# Nanobody substitutions against a bacterial ABM domain-containing protein

Target, an ABM domain-containing protein: MEERITIACYKPKSGKAEALRQLMKTHLPTLKEQKLVTERASIMMEAKDGTILEVFEWKSQAAIDQAHSNPAVLKMWEKFGEVCEYIPIGKVEEAADLFSGFTPFI

Starting nanobody, numbered sequentially along the chain: QVQLVESGGALVQPGGSLRLSCAASGFAVSRGWNRWYRQAPGKEREWVAGMSGDGGTRSYEDSVKGRFTISRDDARNTVYLQMNSLKPEDTAVYYCNVLSSGFYWGQGTQVTVSS

Backbone model:
């Protein structure tokens, strides 16, 4: 049994921050509908530069792999690709702080 | 900047084989999820095959299982789709796709299966 927690970081493209914020509302609901994530509540937050961070729990590595071939998930992620880039958490400025602080999102 | 260029599409007879190539630049194929899609005339683009960045997970749409194989050459930074036992229903434009720092698409390569 191996649940997996991911920290995903979404850096909005120029002029796309509001579009990204709207798409973020669909991310966990879609994954839950496809039965890929656990019941653990997710946490979303916003960095100073508008990057959105999302901490959520997958059911397993197999669920992560299945998301990459799931039509509903892929259609959603294509929309994310129009409005943001995925960046490593280490590229988020606050991640270098001893105690990283973020604005709550949602 | 990320670019993907497909090649290898051709006209083939039913039962034939083709290998499609997707040459990538601007990122390493081993650092992303690599996929093939296809779009037949008048239909929506559909997922065909995918492979994880470490190559440990490969998956296929049901209609192509056992006939198509996704693979990768990290030294050439290229993803392949080996297509065997081709059928007229496989006629489509084939696109490669990668998820890495974003979603990136190639321009597509035409595969036509007819006698």
């Amino acid at each position: 049994m191996e649940e997996r927690i991911t920290i995903a970081c979404y850096k909005p493209k120029s002029g796309k921050a509001e579009a990204l914020r709207q798409l973020m509302k669909t991310h966990l609901p879609t994954l839950k509908e496809q039965k890929l994530v656990t019941e653990r509540a997710s946490i979303m937050m916003e960095a100073k530069d508008g990057t959105i961070l999302e901490v959520f729990e997958w059911k397993s590595q197999a669920a992560i792999d299945q998301a990459h071939s799931n039509p509903a998930v892929l259609k959603m992620w294509e929309k994310f690709g129009e409005v943001c880039e995925y960046i490593p958490i280490g590229k988020v400025e606050e991640a270098a702080d001893l105690f990283s602080g973020f604005t709550p999102f949602i | 900047q990320v670019q993907l260029v497909e090649s290898g599409g051709a006209l083939v007879q039913p039962g034939g084989s083709l290998r499609l190539s997707c040459a990538a630049s601007g990122f390493a194929v081993s650092r992303g999820w690599n996929r093939w899609y296809r779009q037949a005339p008048g239909k929506e683009r559909e997922w065909v095959a995918g492979m994880s960045g470490d190559g440990g997970t490969r998956s296929y749409e049901d209609s192509v299982k056992g006939r198509f194989t996704i693979s990768r050459d990290d030294a050439r930074n290229t993803v392949y789709l080996q297509m065997n036992s081709l059928k007229p229903e496989d006629t489509a434009v084939y696109y490669c796709n990668v998820l890495s720092s974003g979603f990136y698409w190639g321009q597509g390569t035409q595969v036509t299966v007819s006698s």

All structures and binding effects here came from computation rather than experiment.

## Threonine in place of Asn34, asparagine in place of Ser101

These substitutions lay in CDR1 and CDR3 of the starting nanobody, which had no reliably modelled position on the target. Predicted affinity increased, and this mutant became the reference. Asn101 formed a backbone-to-backbone hydrogen bond with Tyr86 in a target strand, while Thr34 made no lasting contact. The strand pairing may have anchored CDR3, although neither substitution was tested alone.

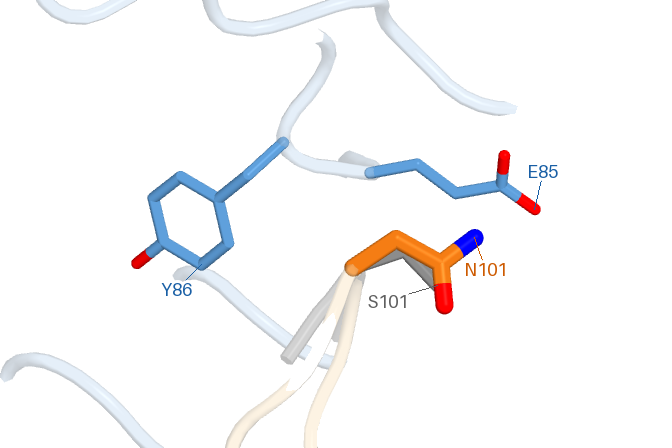
Asparagine (orange) in place of Ser101 (gray), with target Glu85 and Tyr86 (blue). Each close-up shows one of several predicted models, with close polar atoms joined by dashes; the text goes by what most predictions agree on, which may be fewer bonds.

## Arginine in place of Gly55

Gly55, in CDR2, had no persistent contact with the target. With arginine there, predicted affinity was essentially unchanged, and the reference stood. Arg55 lay against target Gln61 and formed a salt bridge with Asp65, a pairing that may only have repaid the cost of desolvating the charges.

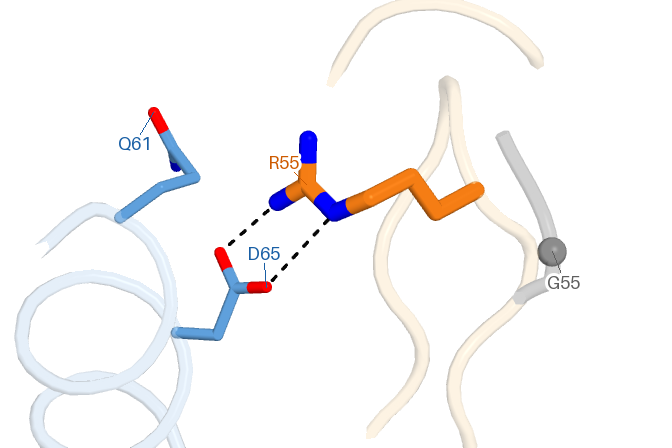
Arginine in place of Gly55 near target Gln61 and Asp65, with the earlier binder overlaid on the new pose.

## Asparagine in place of Arg35, serine in place of Gly102

Arg35 in CDR1 hydrogen-bonded to target His68, including its backbone, and rested on Leu74; Gly102 in CDR3 only grazed target Tyr86. Predicted affinity decreased, and no reliable pose emerged. Asparagine may have been too short to replace arginine, but the serine could also have contributed.

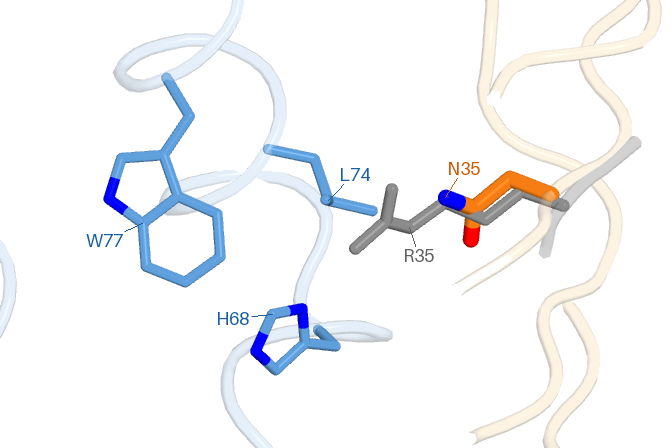
Asparagine in place of Arg35, with target His68, Leu74 and Trp77.

## Tryptophan in place of Arg35, methionine in place of Phe103

Arg35 again sat by target His68 and Leu74, while Phe103 in CDR3 lay against target Trp77 and Glu78. The pair was expected to help and entered the reference. Trp35 kept the bond to the His68 backbone and packed against both His68 and Leu74, and Met103 met target Gly81. An indole offers a hydrogen-bond donor on a broad nonpolar face, which plausibly suited this helical patch.

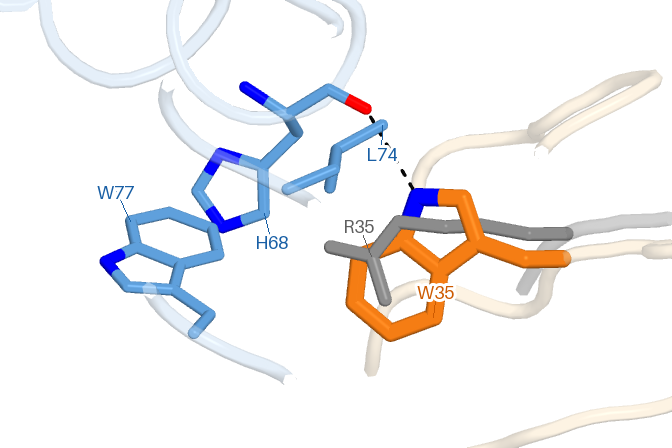
Tryptophan in place of Arg35, with target His68, Leu74 and Trp77.

## Threonine in place of Trp33

Trp33 in CDR1 leaned on target His68. Predicted affinity was lower with threonine. Thr33 hydrogen-bonded to His68, but binder Ser59 lost its bond to target Ser69. A small polar group apparently could not make up for the large ring.

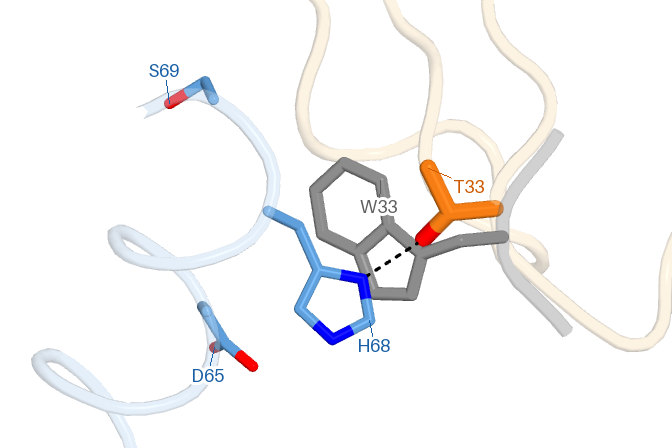
Threonine in place of Trp33, with target Asp65, His68 and Ser69.

## Serine in place of Trp33, asparagine in place of Ser59, tyrosine in place of Met103

The original residues, one in each CDR, contacted target His68, Ser69 and Gly81, respectively. Predicted affinity fell sharply, and the mutant could not be placed with confidence. Losing the Trp33 ring was a plausible cause, though not separable from the other substitutions.

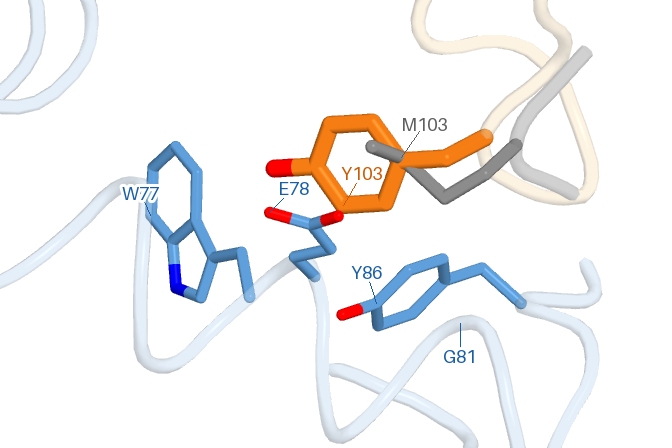
Tyrosine in place of Met103, with target Trp77, Glu78, Gly81 and Tyr86.

## Asparagine in place of Gly102

In the reference, Gly102 made no sustained target contact. Asparagine raised predicted affinity and was carried forward. It hydrogen-bonded to Lys13 in a target loop, and neighboring binder Asn101 gained a bond to target Glu85. The added amide probably helped secure CDR3 along this polar edge.

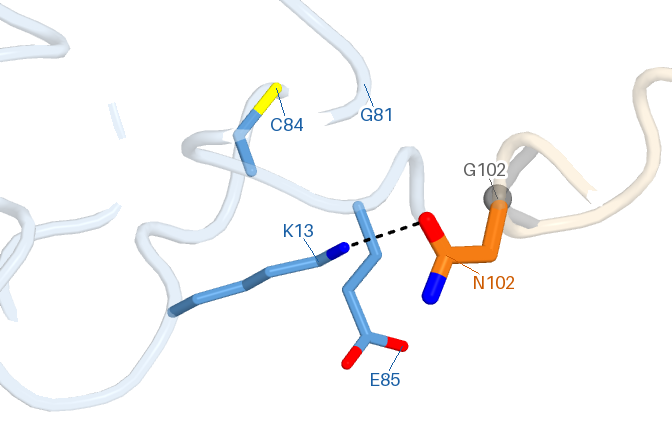
Asparagine in place of Gly102, with target Lys13, Gly81, Cys84 and Glu85.

## Phenylalanine in place of Leu99, glycine in place of Ser100

In CDR3, Leu99 packed against target Tyr86, which Ser100 merely brushed. This mutant had much lower predicted affinity and no dependable pose. The ring may have crowded the site, or glycine may have loosened the loop.

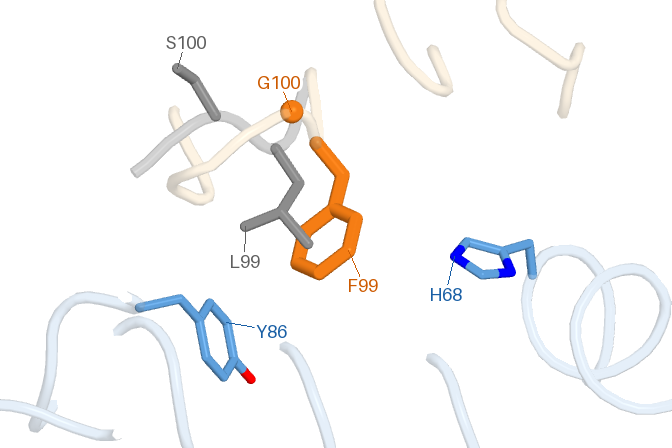
Phenylalanine and glycine in place of Leu99 and Ser100, with target His68 and Tyr86.

## Tryptophan in place of Asn101

Asn101 hydrogen-bonded to target Glu85 and paired with the Tyr86 backbone. The substitution was expected to hurt severely, and no convincing pose remained. Tryptophan has the same backbone groups, so its bulk probably kept the loop from approaching the strand.

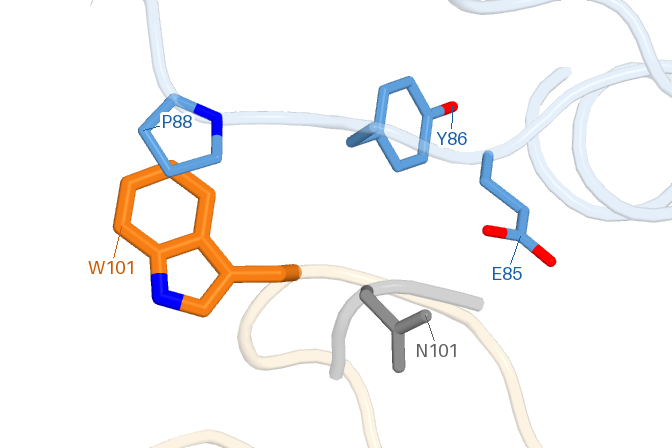
Tryptophan in place of Asn101, with target Glu85, Tyr86 and Pro88.

## Arginine in place of Trp35

Trp35 bonded to the backbone of target His68 and covered His68 and Leu74. Restoring arginine alone decreased predicted affinity. Arg35 added a hydrogen bond to His68 but no longer packed against it, and binder Met103 shifted from target Gly81 to Trp77. Aromatic packing seemed to be worth more here than the extra polar contact.

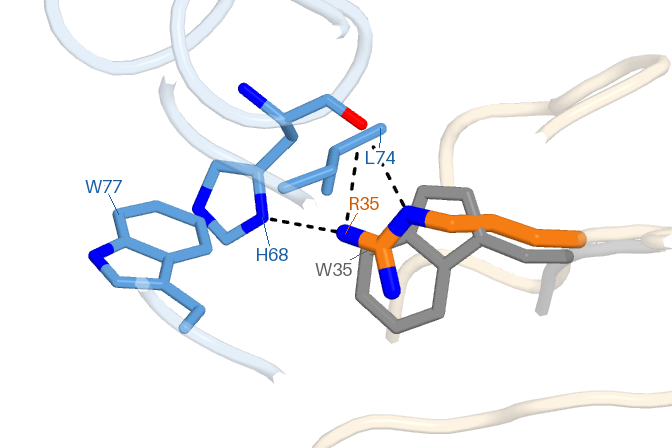
Arginine in place of Trp35, with target His68, Leu74 and Trp77.

## Aspartate in place of Asn102

Asn102 was hydrogen-bonded to target Lys13. Aspartate left predicted affinity about level and was not adopted. The contact became a salt bridge, suggesting that a short acceptor sufficed with or without a charge.

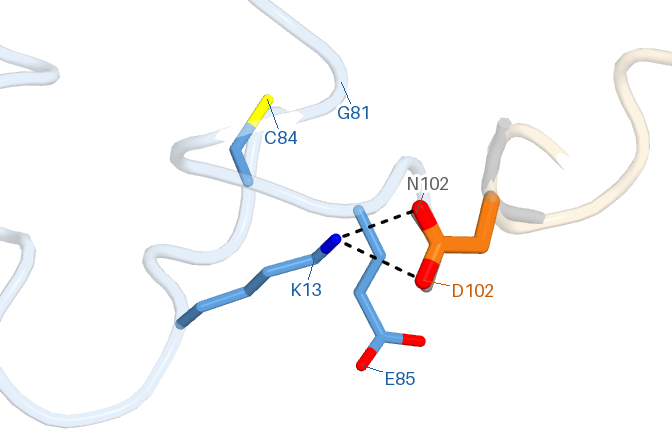
Aspartate in place of Asn102, with target Lys13, Gly81, Cys84 and Glu85.

## Phenylalanine in place of Leu99, isoleucine in place of Met103

Leu99 rested on target Tyr86, and Met103 now spanned target Glu78 and Gly81. A large decrease in predicted affinity followed. Phe99 still met Tyr86, but Ile103 reached only Gly81, and binder Ser59 lost its bond to target Ser69. These stiffer side chains may have fitted less well, though the contact changes were modest for such a loss.

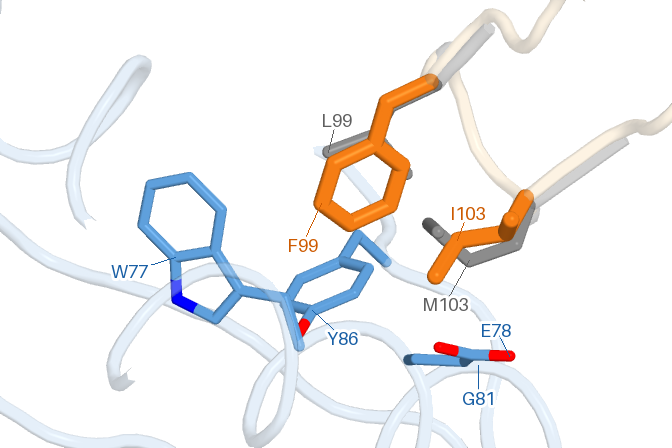
Isoleucine and phenylalanine in place of Met103 and Leu99, with target Trp77, Glu78, Gly81 and Tyr86.

## Proline in place of Ala28, arginine in place of Trp35

Ala28 in CDR1 had no regular target partner, whereas Trp35 covered target His68 and Leu74. Predicted affinity was far lower. Arg35 bound as before and Pro28 made no steady contact, but binder Trp47, Ser59 and Asn102 lost their contacts with target Pro71, Ser69 and Lys13, respectively. Since arginine alone had cost less, proline may have added strain to the loop.

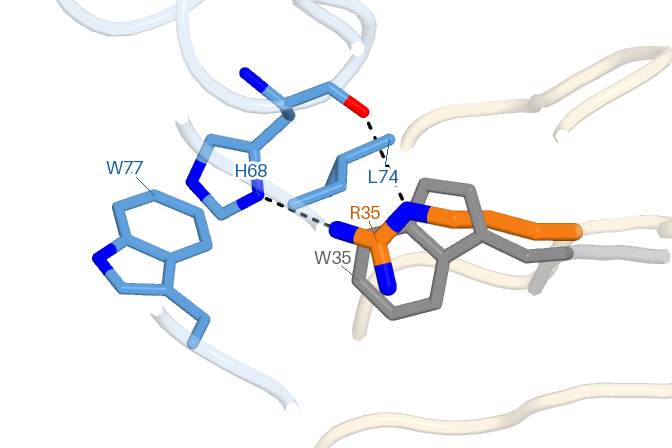
Arginine in place of Trp35, with target His68, Leu74 and Trp77.

## Arginine in place of Trp35, methionine in place of Leu99, phenylalanine in place of Met103

The outgoing residues touched target His68 and Leu74, Tyr86, and Glu78 and Gly81, respectively. Together the substitutions were expected to hurt. Met99 reached target Trp77 as well as Tyr86, and Phe103 lay on Trp77 and Glu78. Binder Asn102 moved from target Lys13 to Gly81, and Asn101 released target Glu85. Arginine at 35 could by itself have accounted for the decline.

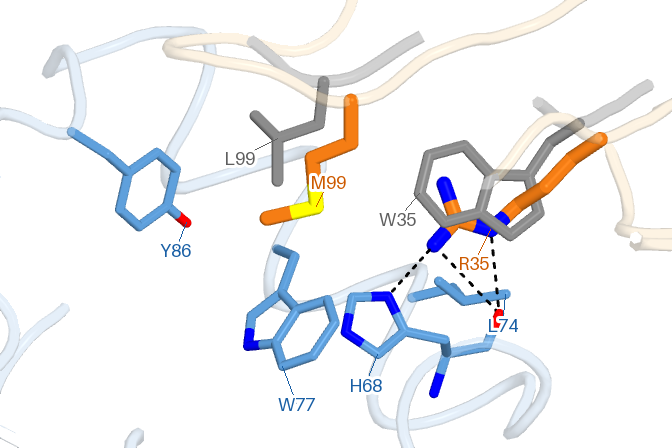
Arginine and methionine in place of Trp35 and Leu99, with target His68, Leu74, Trp77 and Tyr86.

## Isoleucine in place of Leu99, phenylalanine in place of Met103

Leu99 sat against target Tyr86, and Met103 against target Glu78 and Gly81. Predicted affinity dropped steeply, leaving no well-defined pose. Phe103 had been accommodated in earlier poses, so branching near the backbone at 99 was a suspect, though an unconfirmed one.

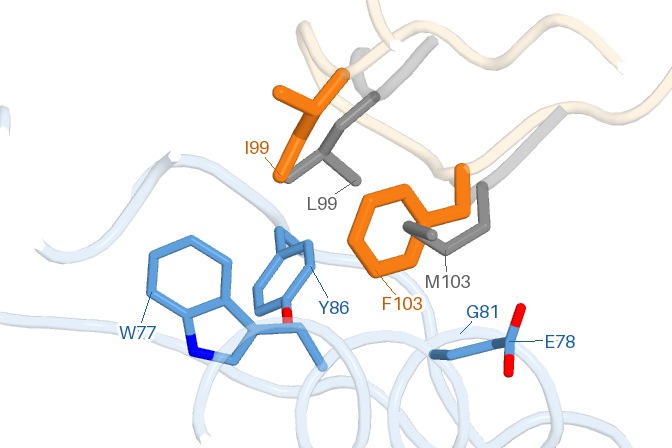
Phenylalanine and isoleucine in place of Met103 and Leu99, with target Trp77, Glu78, Gly81 and Tyr86.

## Tryptophan in place of both Asn101 and Asn102

These asparagines linked CDR3 to target Glu85, Tyr86 and Lys13. The double mutant was much lower in predicted affinity and lacked a credible pose. Trp101 alone had done the same, so the effect of Trp102 remained unknown.

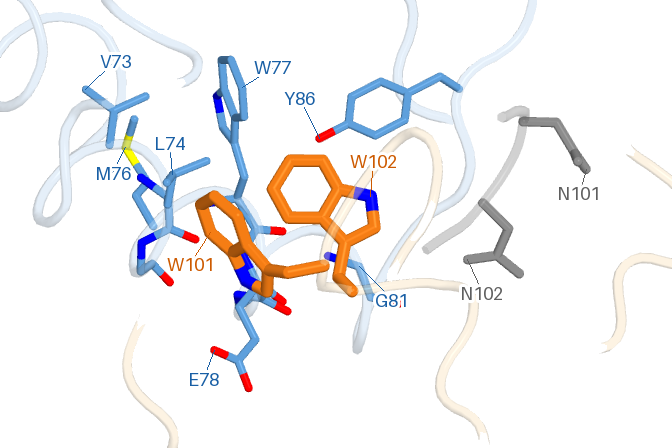
Tryptophans in place of Asn101 and Asn102, overlaid on the earlier pose, with target residues including Leu74, Trp77, Glu78 and Tyr86.

## Isoleucine in place of Trp33, proline in place of Ser59

Trp33 packed against target His68, and Ser59 hydrogen-bonded to target Ser69. Predicted affinity decreased greatly. Both replacements touched the same partners, though proline made no hydrogen bond. Binder Thr57 gained target Asp65, Trp35 slid from packing on target His68 to Trp77, and Trp47 and Asn101 lost target Pro71 and Glu85. The binder appeared to have settled into a poorer register.

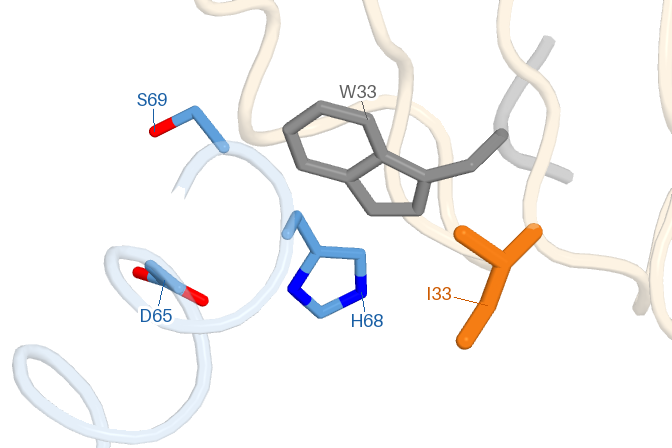
Isoleucine in place of Trp33, with target Asp65, His68 and Ser69.

## Leucine in place of Val29, arginine in place of Trp35, phenylalanine in place of Leu99

Val29 in CDR1 made no consistent contact, Trp35 met target His68 and Leu74, and Leu99 met target Tyr86. The combination was expected to hurt badly. Leu29 stayed uninvolved, and Phe99 spread across target His68, Trp77 and Tyr86. However, Arg35 missed the His68 backbone, and binder Ser59 and Asn101 lost their bonds to target Ser69 and Glu85. The ring may have gained its packing at the expense of hydrogen bonds.

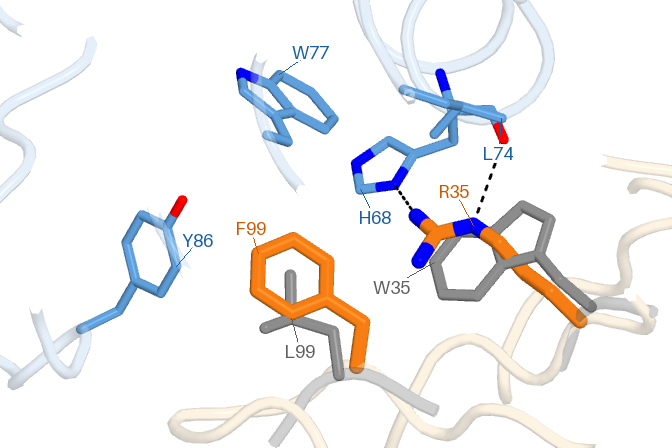
Arginine and phenylalanine in place of Trp35 and Leu99, with target His68, Leu74, Trp77 and Tyr86.

## Arginine in place of Gly55, leucine in place of Thr57, methionine in place of Leu99

Neither Gly55 nor Thr57 in CDR2 steadily engaged the target, while Leu99 rested on target Tyr86. Predicted affinity was higher, and the mutant became the reference. Arg55 packed against target Gln61 and Asp65, forming a salt bridge with the latter, and Leu57 also covered Asp65. Met99 bridged target Trp77 and Tyr86, while binder Ser59 lost its bond to target Ser69. Leucine may have sheltered the salt bridge, and flexible methionine may have suited the aromatic pair, but their contributions were not separated.

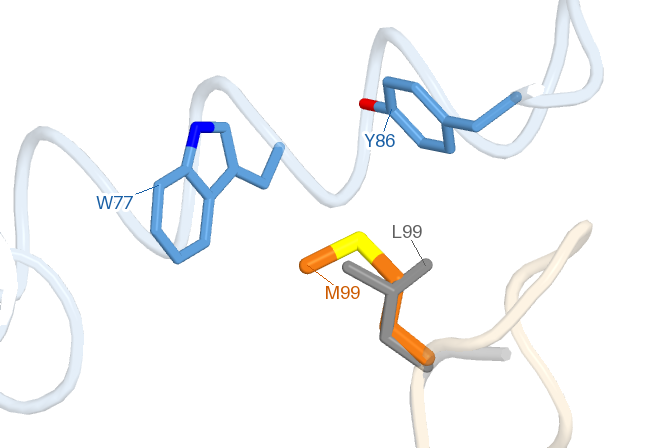
Methionine in place of Leu99, with target Trp77 and Tyr86.

## The resulting design

This last mutant was the best overall, with a confidently modelled interface and far higher predicted affinity than the start.

Final nanobody: QVQLVESGGALVQPGGSLRLSCAASGFAVSRGWTWWYRQAPGKEREWVAGMSGDRGLRSYEDSVKGRFTISRDDARNTVYLQMNSLKPEDTAVYYCNVMSNNMYWGQGTQVTVSS

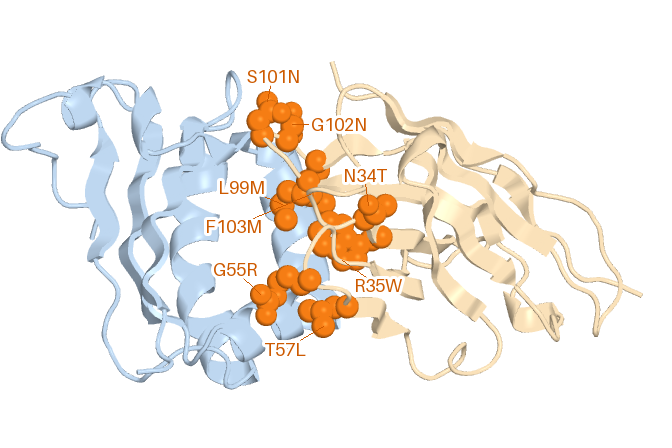
The final complex, with the target pale blue, the binder pale orange and the substituted side chains as orange spheres.

## What the predictions favored

On the target's helices, the predictions favored tryptophans at binder positions 33 and 35, both against His68, with Trp35 also covering Leu74 and bonding to the His68 backbone. Along the strand and nearby loop, they favored compact polar residues: Asn101 paired with the backbone of target Tyr86, and asparagine or aspartate at 102 facing target Lys13.

Methionines at 99 and 103, against target Trp77 and Tyr86 and against Gly81, respectively, were favored only within combinations, as were Thr34 and the Arg55 and Leu57 pair at target Asp65. The unchanged framework completed the modelled interface. Binder Glu44 and Arg45 formed salt bridges with target Lys75 and Glu78, Trp47 covered target Ser69, Pro71 and Leu74, and Trp105 lay on target Glu78.

The predictions argued against threonine at 33, arginine at 35 and the bulk of tryptophan at 101. Every mutant with phenylalanine or isoleucine at 99 also fared much worse, though always alongside other substitutions. A new salt bridge alone, at 55 or 102, brought no clear predicted gain.